Side-chain substitutions in a minibinder for a YabP/YqfC family sporulation protein

The target was a YabP/YqfC family sporulation protein from Bacillota.

Target sequence: MPRDVALGESIITLTGKREMMVENYKGIVEYDENKLKIKTKHGFVELEGNKFLITYLTDDEIKVTGHIQHIKLENLI

Starting binder sequence: MEEFFAESRAELAPLFSRMSPSYRRIFRSFMRRNEEHAPSWSPEEREQFKRSMKAFKRMIKKAVKEEEEEEENS

The predicted pose of the binder on its target:
Amino acid sequence: MPRDVALGESIITLTGKREMMVENYKGIVEYDENKLKIKTKHGFVELEGNKFLITYLTDDEIKVTGHIQHIKLENLI
Amino acid sequence: MEEFFAESRAELAPLFSRMSPSYRRIFRSFMRRNEEHAPSWSPEEREQFKRSMKAFKRMIKKAVKEEEEEEENS
């Protein structure tokens, strides 16, 4: 299986309930301690919970930590 | 630390009124959340934050600059 199939698409990595990394994000839509919404090429990723903190940000990557209670994906691919 | 936060605010202050309402909220949340956590950061966490703040500033400036370039072409 080609491991590079995700080039050009967003890659979302969850580590337990406490951390999410998003690669190839397009922007931040909403951010506070209880909610994070991130725009991707094909949709949105939304987290609900508490204690959210963006701990790492580059031009292409966002890492957020906190207590994740709900994840909503509008990208069906 | 506090000097870095003050410099970052000063750099973005001229752009604040040009940010979208959503970005103004995100900016305030980003600053507040990190200011609240900064006293507990390790040296490594402080360096990570400085890099993240630089990227955040770049994102804001790029969005504002792109809007201004569109106006110049009209």
């Amino acid at each position: 299986m080609p491991r590079d199939v995700a080039l050009g698409e967003s890659i979302i990595t969850l580590t337990g309930k406490r951390e999410m990394m998003v690669e190839n994000y397009k922007g931040i839509v909403e951010y506070d301690e209880n909610k994070l919404k991130i725009k991707t090429k094909h949709g949105f990723v939304e987290l609900e919970g508490n204690k959210f903190l963006i701990t790492y940000l580059t031009d292409d990557e966002i890492k957020v930590t906190g207590h994740i209670q709900h994840i909503k994906l509008e990208n069906l691919i | 630390m506090e000097e870095f936060f003050a410099e970052s605010r000063a750099e973005l202050a001229p752009l604040f009124s040009r940010m979208s309402p959503s970005y103004r909220r995100i900016f305030r949340s980003f600053m507040r959340r990190n200011e609240e956590h900064a006293p507990s950061w390790s040296p490594e966490e402080r360096e990570q934050f400085k890099r993240s703040m630089k990227a955040f500033k770049r994102m804001i400036k790029k969005a504002v600059k792109e809007e201004e370039e569109e106006e110049e072409n009209s």

All structures and binding effects described here came from computation, not from measurement.

The first design changed I to M at position 26 and R to W at position 33, both in the binder's second helix, and A to Q at position 55, in its third. I26 had packed against target I28, V29 and E30. R33 had lain against target Y31 and E33 and hydrogen-bonded to the backbone of F52, while A55 had touched target L57 and T58. The combination was predicted to impair binding severely, and the starting binder remained the parent sequence. No reliable bound arrangement emerged, so the loss could not be traced to any one substitution.

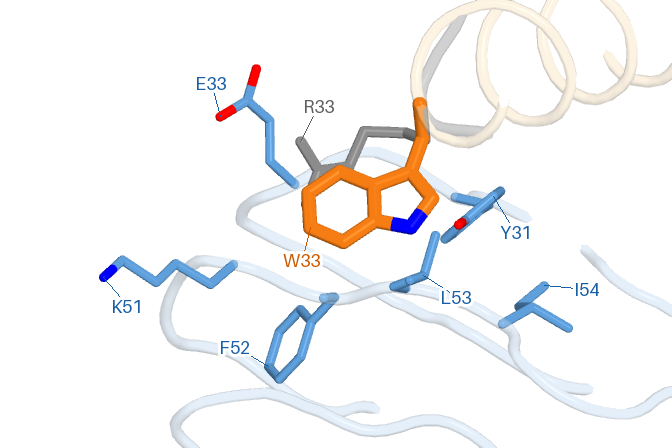
R to W at position 33, overlaid on the parent's pose near target Y31, E33 and F52, with the old side chain gray, the new one orange and target residues blue. In every panel, a dashed line is a polar contact in that particular model; only those that persist from model to model count as bonds in the text.

Next, R to L at position 33 was tried alone, removing the arginine that touched target Y31, E33 and the F52 backbone. This design ranked higher and became the parent sequence. Leucine gave up the hydrogen bond but packed against target Y31, D32 and E33. Nearby, binder S29 gained contact with target D32, and binder R32 formed a salt bridge with target E33. A compact nonpolar side chain probably suited the tyrosine ring and let the helix settle against this stretch.

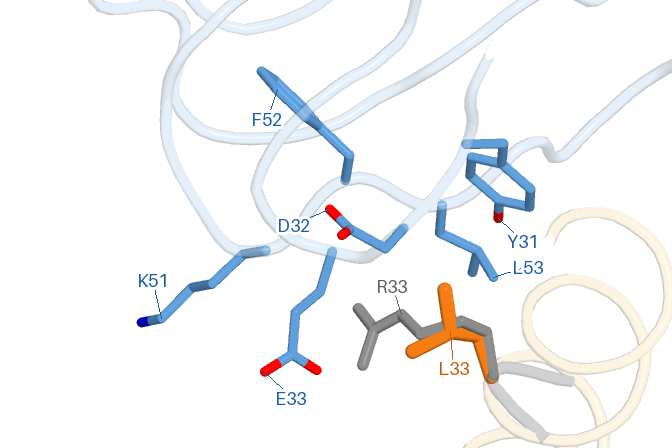
R to L at position 33, with target Y31, D32, E33 and F52.

N to H at position 34 was then paired with F to E at position 49. N34, in the second helix, had only grazed target L53 and I54, and F49, in the third, had made no lasting target contact. The pair was computed to be favorable and was carried forward. H34 hydrogen-bonded to target Y31 and packed against Y31, L53 and I54, although binder F30 lost touch with I54. E49 stayed clear of the target. The histidine ring, offering both a polar group and a flat packing surface, was the likelier source of the gain, but it was not tested alone.

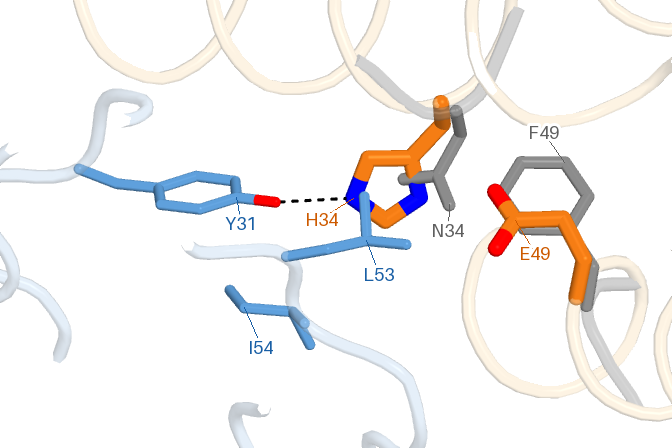
N to H at position 34 and F to E at position 49, with target Y31, L53 and I54.

Another design changed the second helix with Y to E at position 23, L to I at position 33 and H to D at position 37. Y23 had brushed target I28, L33 had covered target Y31, D32 and E33, and H37 had rested on target L53. The result was a far poorer predicted binder and was set aside. With no dependable model of the complex, the cause remained uncertain. New carboxylates near nonpolar target residues may have been costly, as may isoleucine's branching close to the helix backbone.

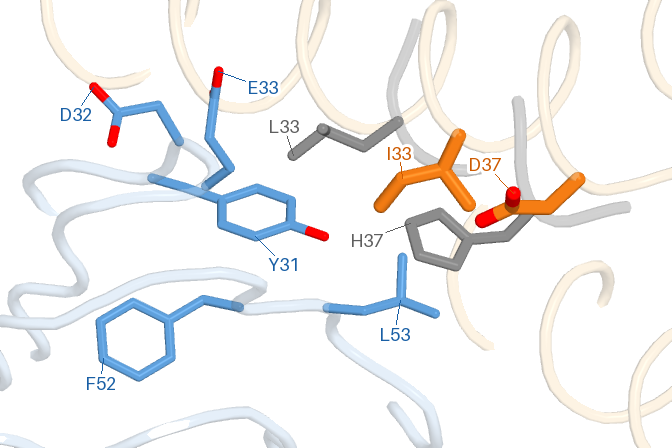
L to I at position 33 and H to D at position 37, overlaid on the parent's pose near target Y31, D32, E33 and L53.

I to V at position 26 was combined with the reversion L to R at position 33. In the parent sequence, these side chains together covered the target from I28 to E33. The design ranked far lower, had no credible bound pose and was dropped. Arginine had already proved less favorable than leucine here, and the shorter valine may have further weakened packing along the target strand.

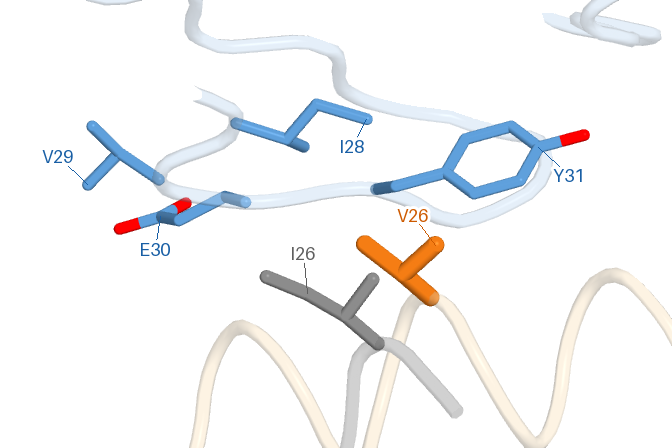
I to V at position 26, overlaid on the parent's pose beside target I28, V29, E30 and Y31.

In the third helix, Q to M at position 48, A to K at position 55 and R to M at position 58 were made together. Q48 had packed on target Y56, A55 had met target L57 and T58, and R58 had formed a salt bridge with target D59. These substitutions were computed to be strongly unfavorable and were not kept. M48 still touched Y56, and K55 added its own salt bridge to D59 while touching L57 and T58, but M58 lost the target. Binder S29 also stopped packing on target Y31, and binder F56 on target L57. Supplying the charge from another position evidently did not make up for these losses.

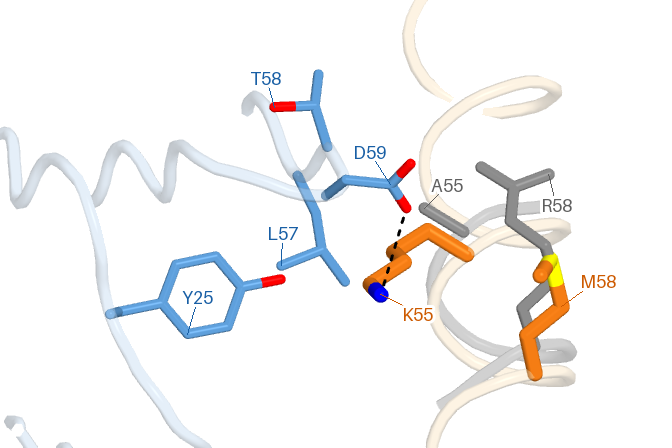
A to K at position 55 and R to M at position 58, with target L57, T58 and D59.

Q to M at position 48 appeared again, now with R to K at position 58, altering the side chains that met target Y56 and D59, respectively. This design was a poorer predicted binder, and the parent sequence stood. M48 still packed on Y56, and K58 both touched D59 and kept the salt bridge. The contacts did not explain the decline, which could have come from either substitution.

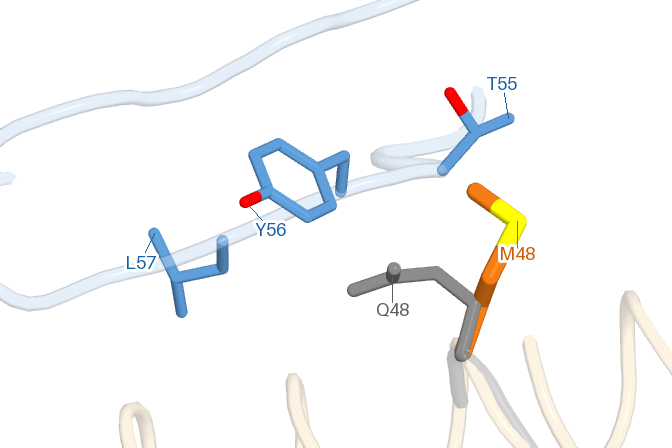
Q to M at position 48, with target T55, Y56 and L57.

L to Q at position 33 and H to R at position 37 replaced the leucine lying on target Y31, D32 and E33 and the histidine lying on target L53. The pair was predicted to impair binding greatly and was discarded. Q33 kept Y31 and E33 but lost D32, while R37 still reached L53. Binder H34 lost its hydrogen bond to target Y31 and its packing on Y31 and I54, bonding instead to the I54 backbone, and binder F30 regained I54. Disturbance of the H34 contacts was a plausible cause, although that residue itself was unchanged.

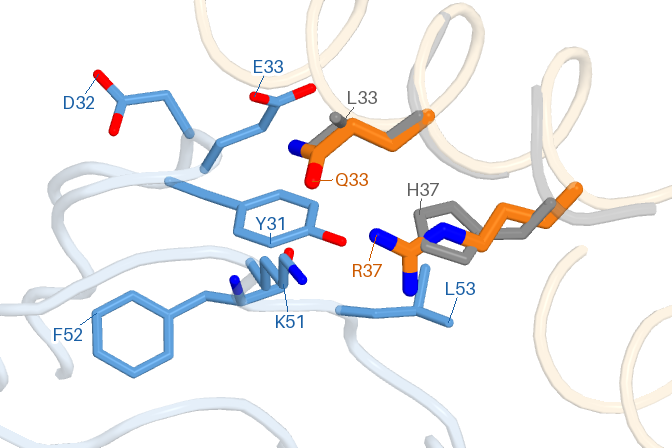
L to Q at position 33 and H to R at position 37, with target Y31, D32, E33 and L53.

Y to A at position 23 was tried with F to Y at position 56. Y23 had only skimmed target I28, whereas F56, in the third helix, had packed on target L57. Predicted binding was essentially unchanged, and neither substitution was adopted. A23 made no lasting contact, the new tyrosine still lay on L57, and binder S29 no longer packed on target Y31. Position 23 appeared peripheral, and either aromatic ring seemed to serve at position 56.

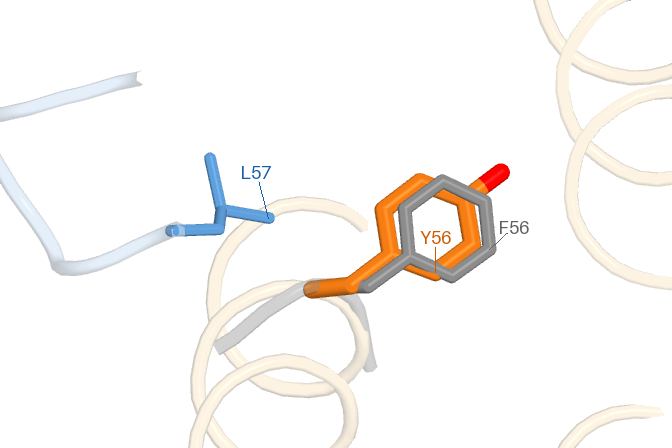
F to Y at position 56, beside target L57.

A further design carried S to N at position 29, S to N at position 52 and E to A at position 70. S29, in the second helix, had hydrogen-bonded to the backbone of target Y31 and touched Y31 and D32. S52, in the third, had bonded to the backbone of target L57 and packed on that residue, while E70 had no steady contact. The set was predicted to improve binding and became the parent sequence. N29 kept the backbone bond and the D32 contact, though not the packing on Y31. N52 bonded to the backbones of target T55 and L57 and packed on Y56 and L57, while A70 stayed off the target. An amide can both donate and accept hydrogen bonds, which suits an exposed strand edge, so N52 offered the likeliest explanation, though it was not isolated.

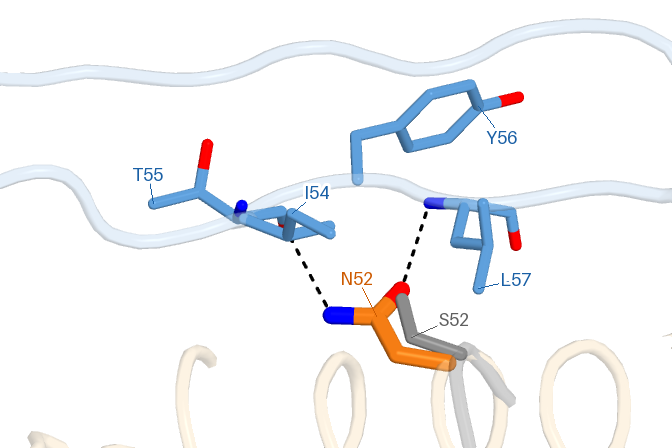
S to N at position 52, with target T55, Y56 and L57.

The third helix then received M to L at position 53, M to H at position 59 and E to A at position 72. Of the original residues, only M59 had held a target contact, packing on I28. The design ranked lower and was not retained. H59 lost I28 and merely grazed target Y25, L53 and A72 of the binder made no steady contact, and binder F30 picked up target I54. Flexible, nonpolar methionine probably fitted I28 better than histidine did, although effects of the accompanying substitutions could not be excluded.

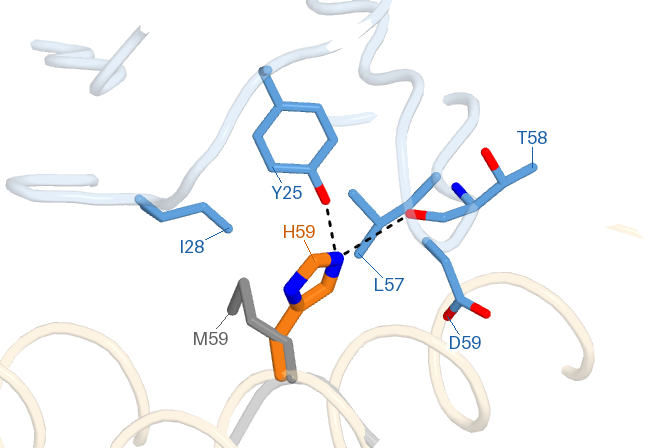
M to H at position 59, with target Y25, I28 and L57.

M to F at position 31 altered a second-helix residue that did not engage the target. The design ranked about level with the parent sequence, which was kept. Phenylalanine also made no steady contact, so its larger nonpolar surface presumably had nothing to offer the interface.

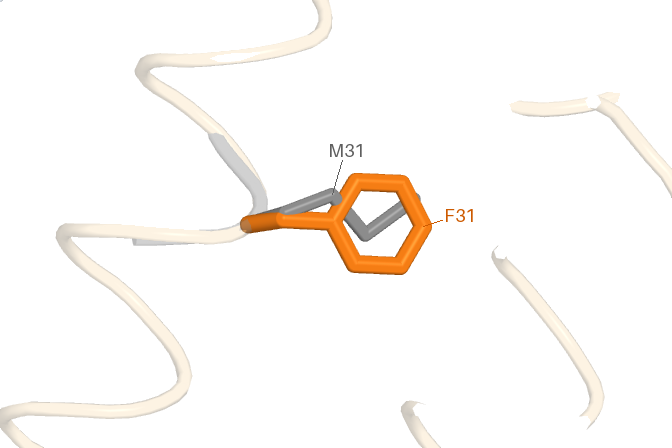
M to F at position 31, with no target residue near enough to be drawn.

E to K at position 2 and S to N at position 8 fell in the first helix, where neither residue had a persistent target contact. The pair was computed to be roughly neutral and was not taken up. Both replacements likewise stayed away from the target.

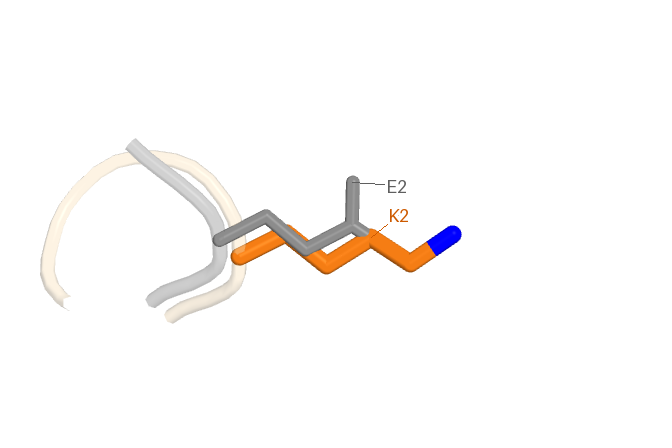
E to K at position 2, with no target residue close enough to appear.

K to V at position 62 removed a third-helix charge that had no steady partner on the target. Predicted binding hardly moved, and the parent sequence kept its lysine. Valine found no partner either, suggesting that this position lay beyond the binding surface.

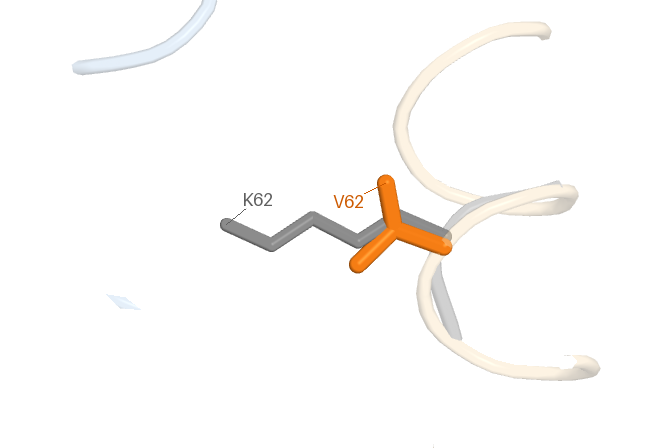
K to V at position 62, with no target residue within drawing range.

A to S at position 55 added a hydroxyl to the small side chain that touched target L57 and T58. This was a comparable predicted binder, and alanine was retained. Serine preserved that packing and hydrogen-bonded to the L57 backbone. The new bond may only have repaid the cost of taking the hydroxyl out of water.

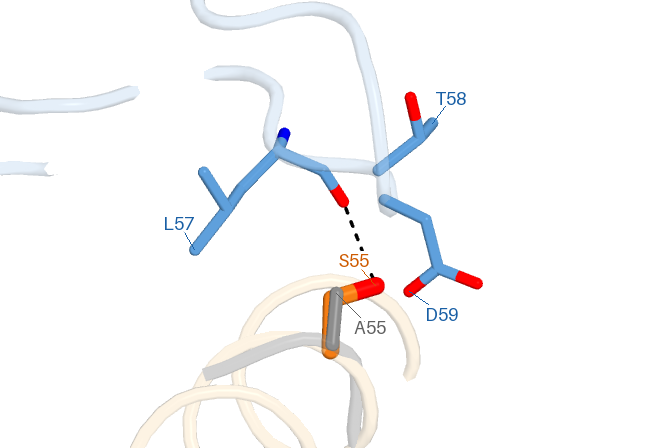
A to S at position 55, with target L57, T58 and D59.

E to K at position 7 reversed a first-helix charge with no lasting target contact. The design ranked about the same and was not carried forward. Lysine also remained out of contact, probably too distant for its charge to matter.

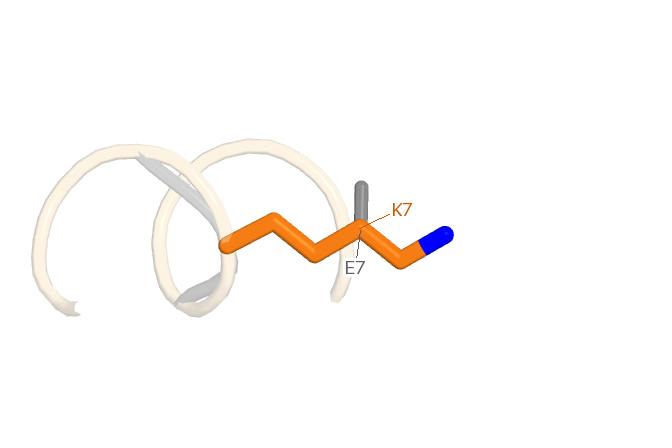
E to K at position 7, with no target residue close enough to be shown.

H to K at position 34 was combined with A to D at position 55. H34 had hydrogen-bonded to target Y31 and packed on Y31, L53 and I54, and A55 had sat against target L57 and T58. The pair was computed to be unfavorable and was left behind. K34 touched L53 and bonded to the I54 backbone but lost Y31. D55 kept the alanine's contacts while bringing a negative charge close to target D59. Binder N52 also stopped packing on target L57, and binder F30 gained target I54. Both the loss of Y31 and charge repulsion could have contributed.

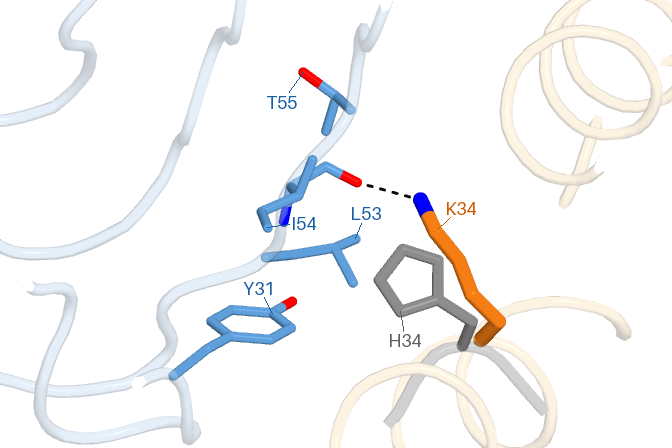
H to K at position 34, with target Y31, L53 and I54.

Y to H at position 23 accompanied L to E at position 33. Y23 had lightly touched target G27 and I28, and L33 had packed on target Y31, D32 and E33. The design was predicted to impair binding, so the parent sequence was unchanged. H23 still grazed I28, but the new glutamate lost the leucine's packing and lay near the like charge of target E33. The salt bridge from binder R32 to that residue disappeared, while binder F30 gained target I54. Since position 23 had seemed tolerant, the glutamate was the more probable cause.

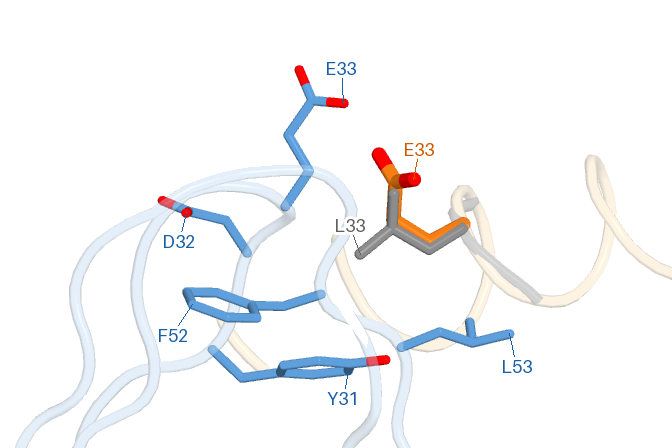
L to E at position 33, with target Y31, D32 and E33.

The best design overall carried S to N at positions 29 and 52, R to L at position 33, N to H at position 34, F to E at position 49 and E to A at position 70. It was a far better predicted binder than the starting sequence, and its interface was modelled with confidence.

Final binder sequence: MEEFFAESRAELAPLFSRMSPSYRRIFRNFMRLHEEHAPSWSPEEREQEKRNMKAFKRMIKKAVKEEEEAEENS

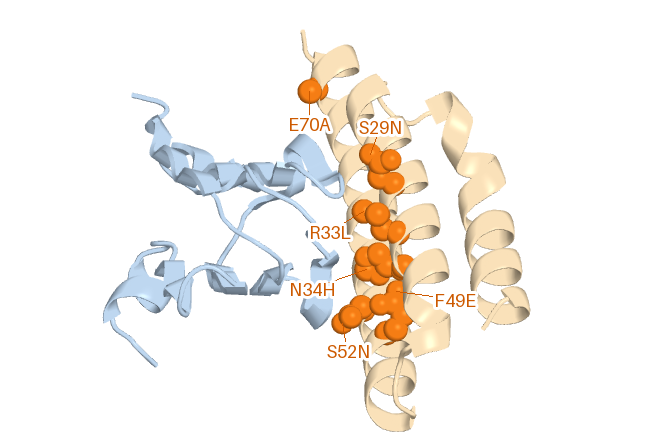
The final complex, with the target pale blue, the binder pale orange and side chains that differ from the start shown as orange spheres.

The predictions favored a binder that combined nonpolar packing with hydrogen bonds to the target's strand backbones. In the binder's second helix, I26 covered target I28 to Y31, and F30, L33 and H34 gathered around target Y31. Leucine at position 33 had the most direct support, and a histidine at position 34 that could both bond and pack was part of a favored pair. N29 bonded to the target Y31 backbone, R32 paired with target E33, and H37 rested on target L53. In the third helix, the favored pattern was glutamine at position 48 against target Y56, asparagine at position 52 bonding to the target T55 and L57 backbones, alanine or serine at position 55, and an aromatic ring at position 56 against target L57. Binder R58 paired with target D59, and binder M59 packed on target I28.

The predictions argued against acidic side chains near target E33 or D59, long or bulky ones at binder position 55, replacing the leucine at position 33, and substitutions that drew binder H34 away from target Y31, though most of this evidence came from combined changes. The substitutions tried in the first helix and at positions 31 and 62 made little difference to predicted binding.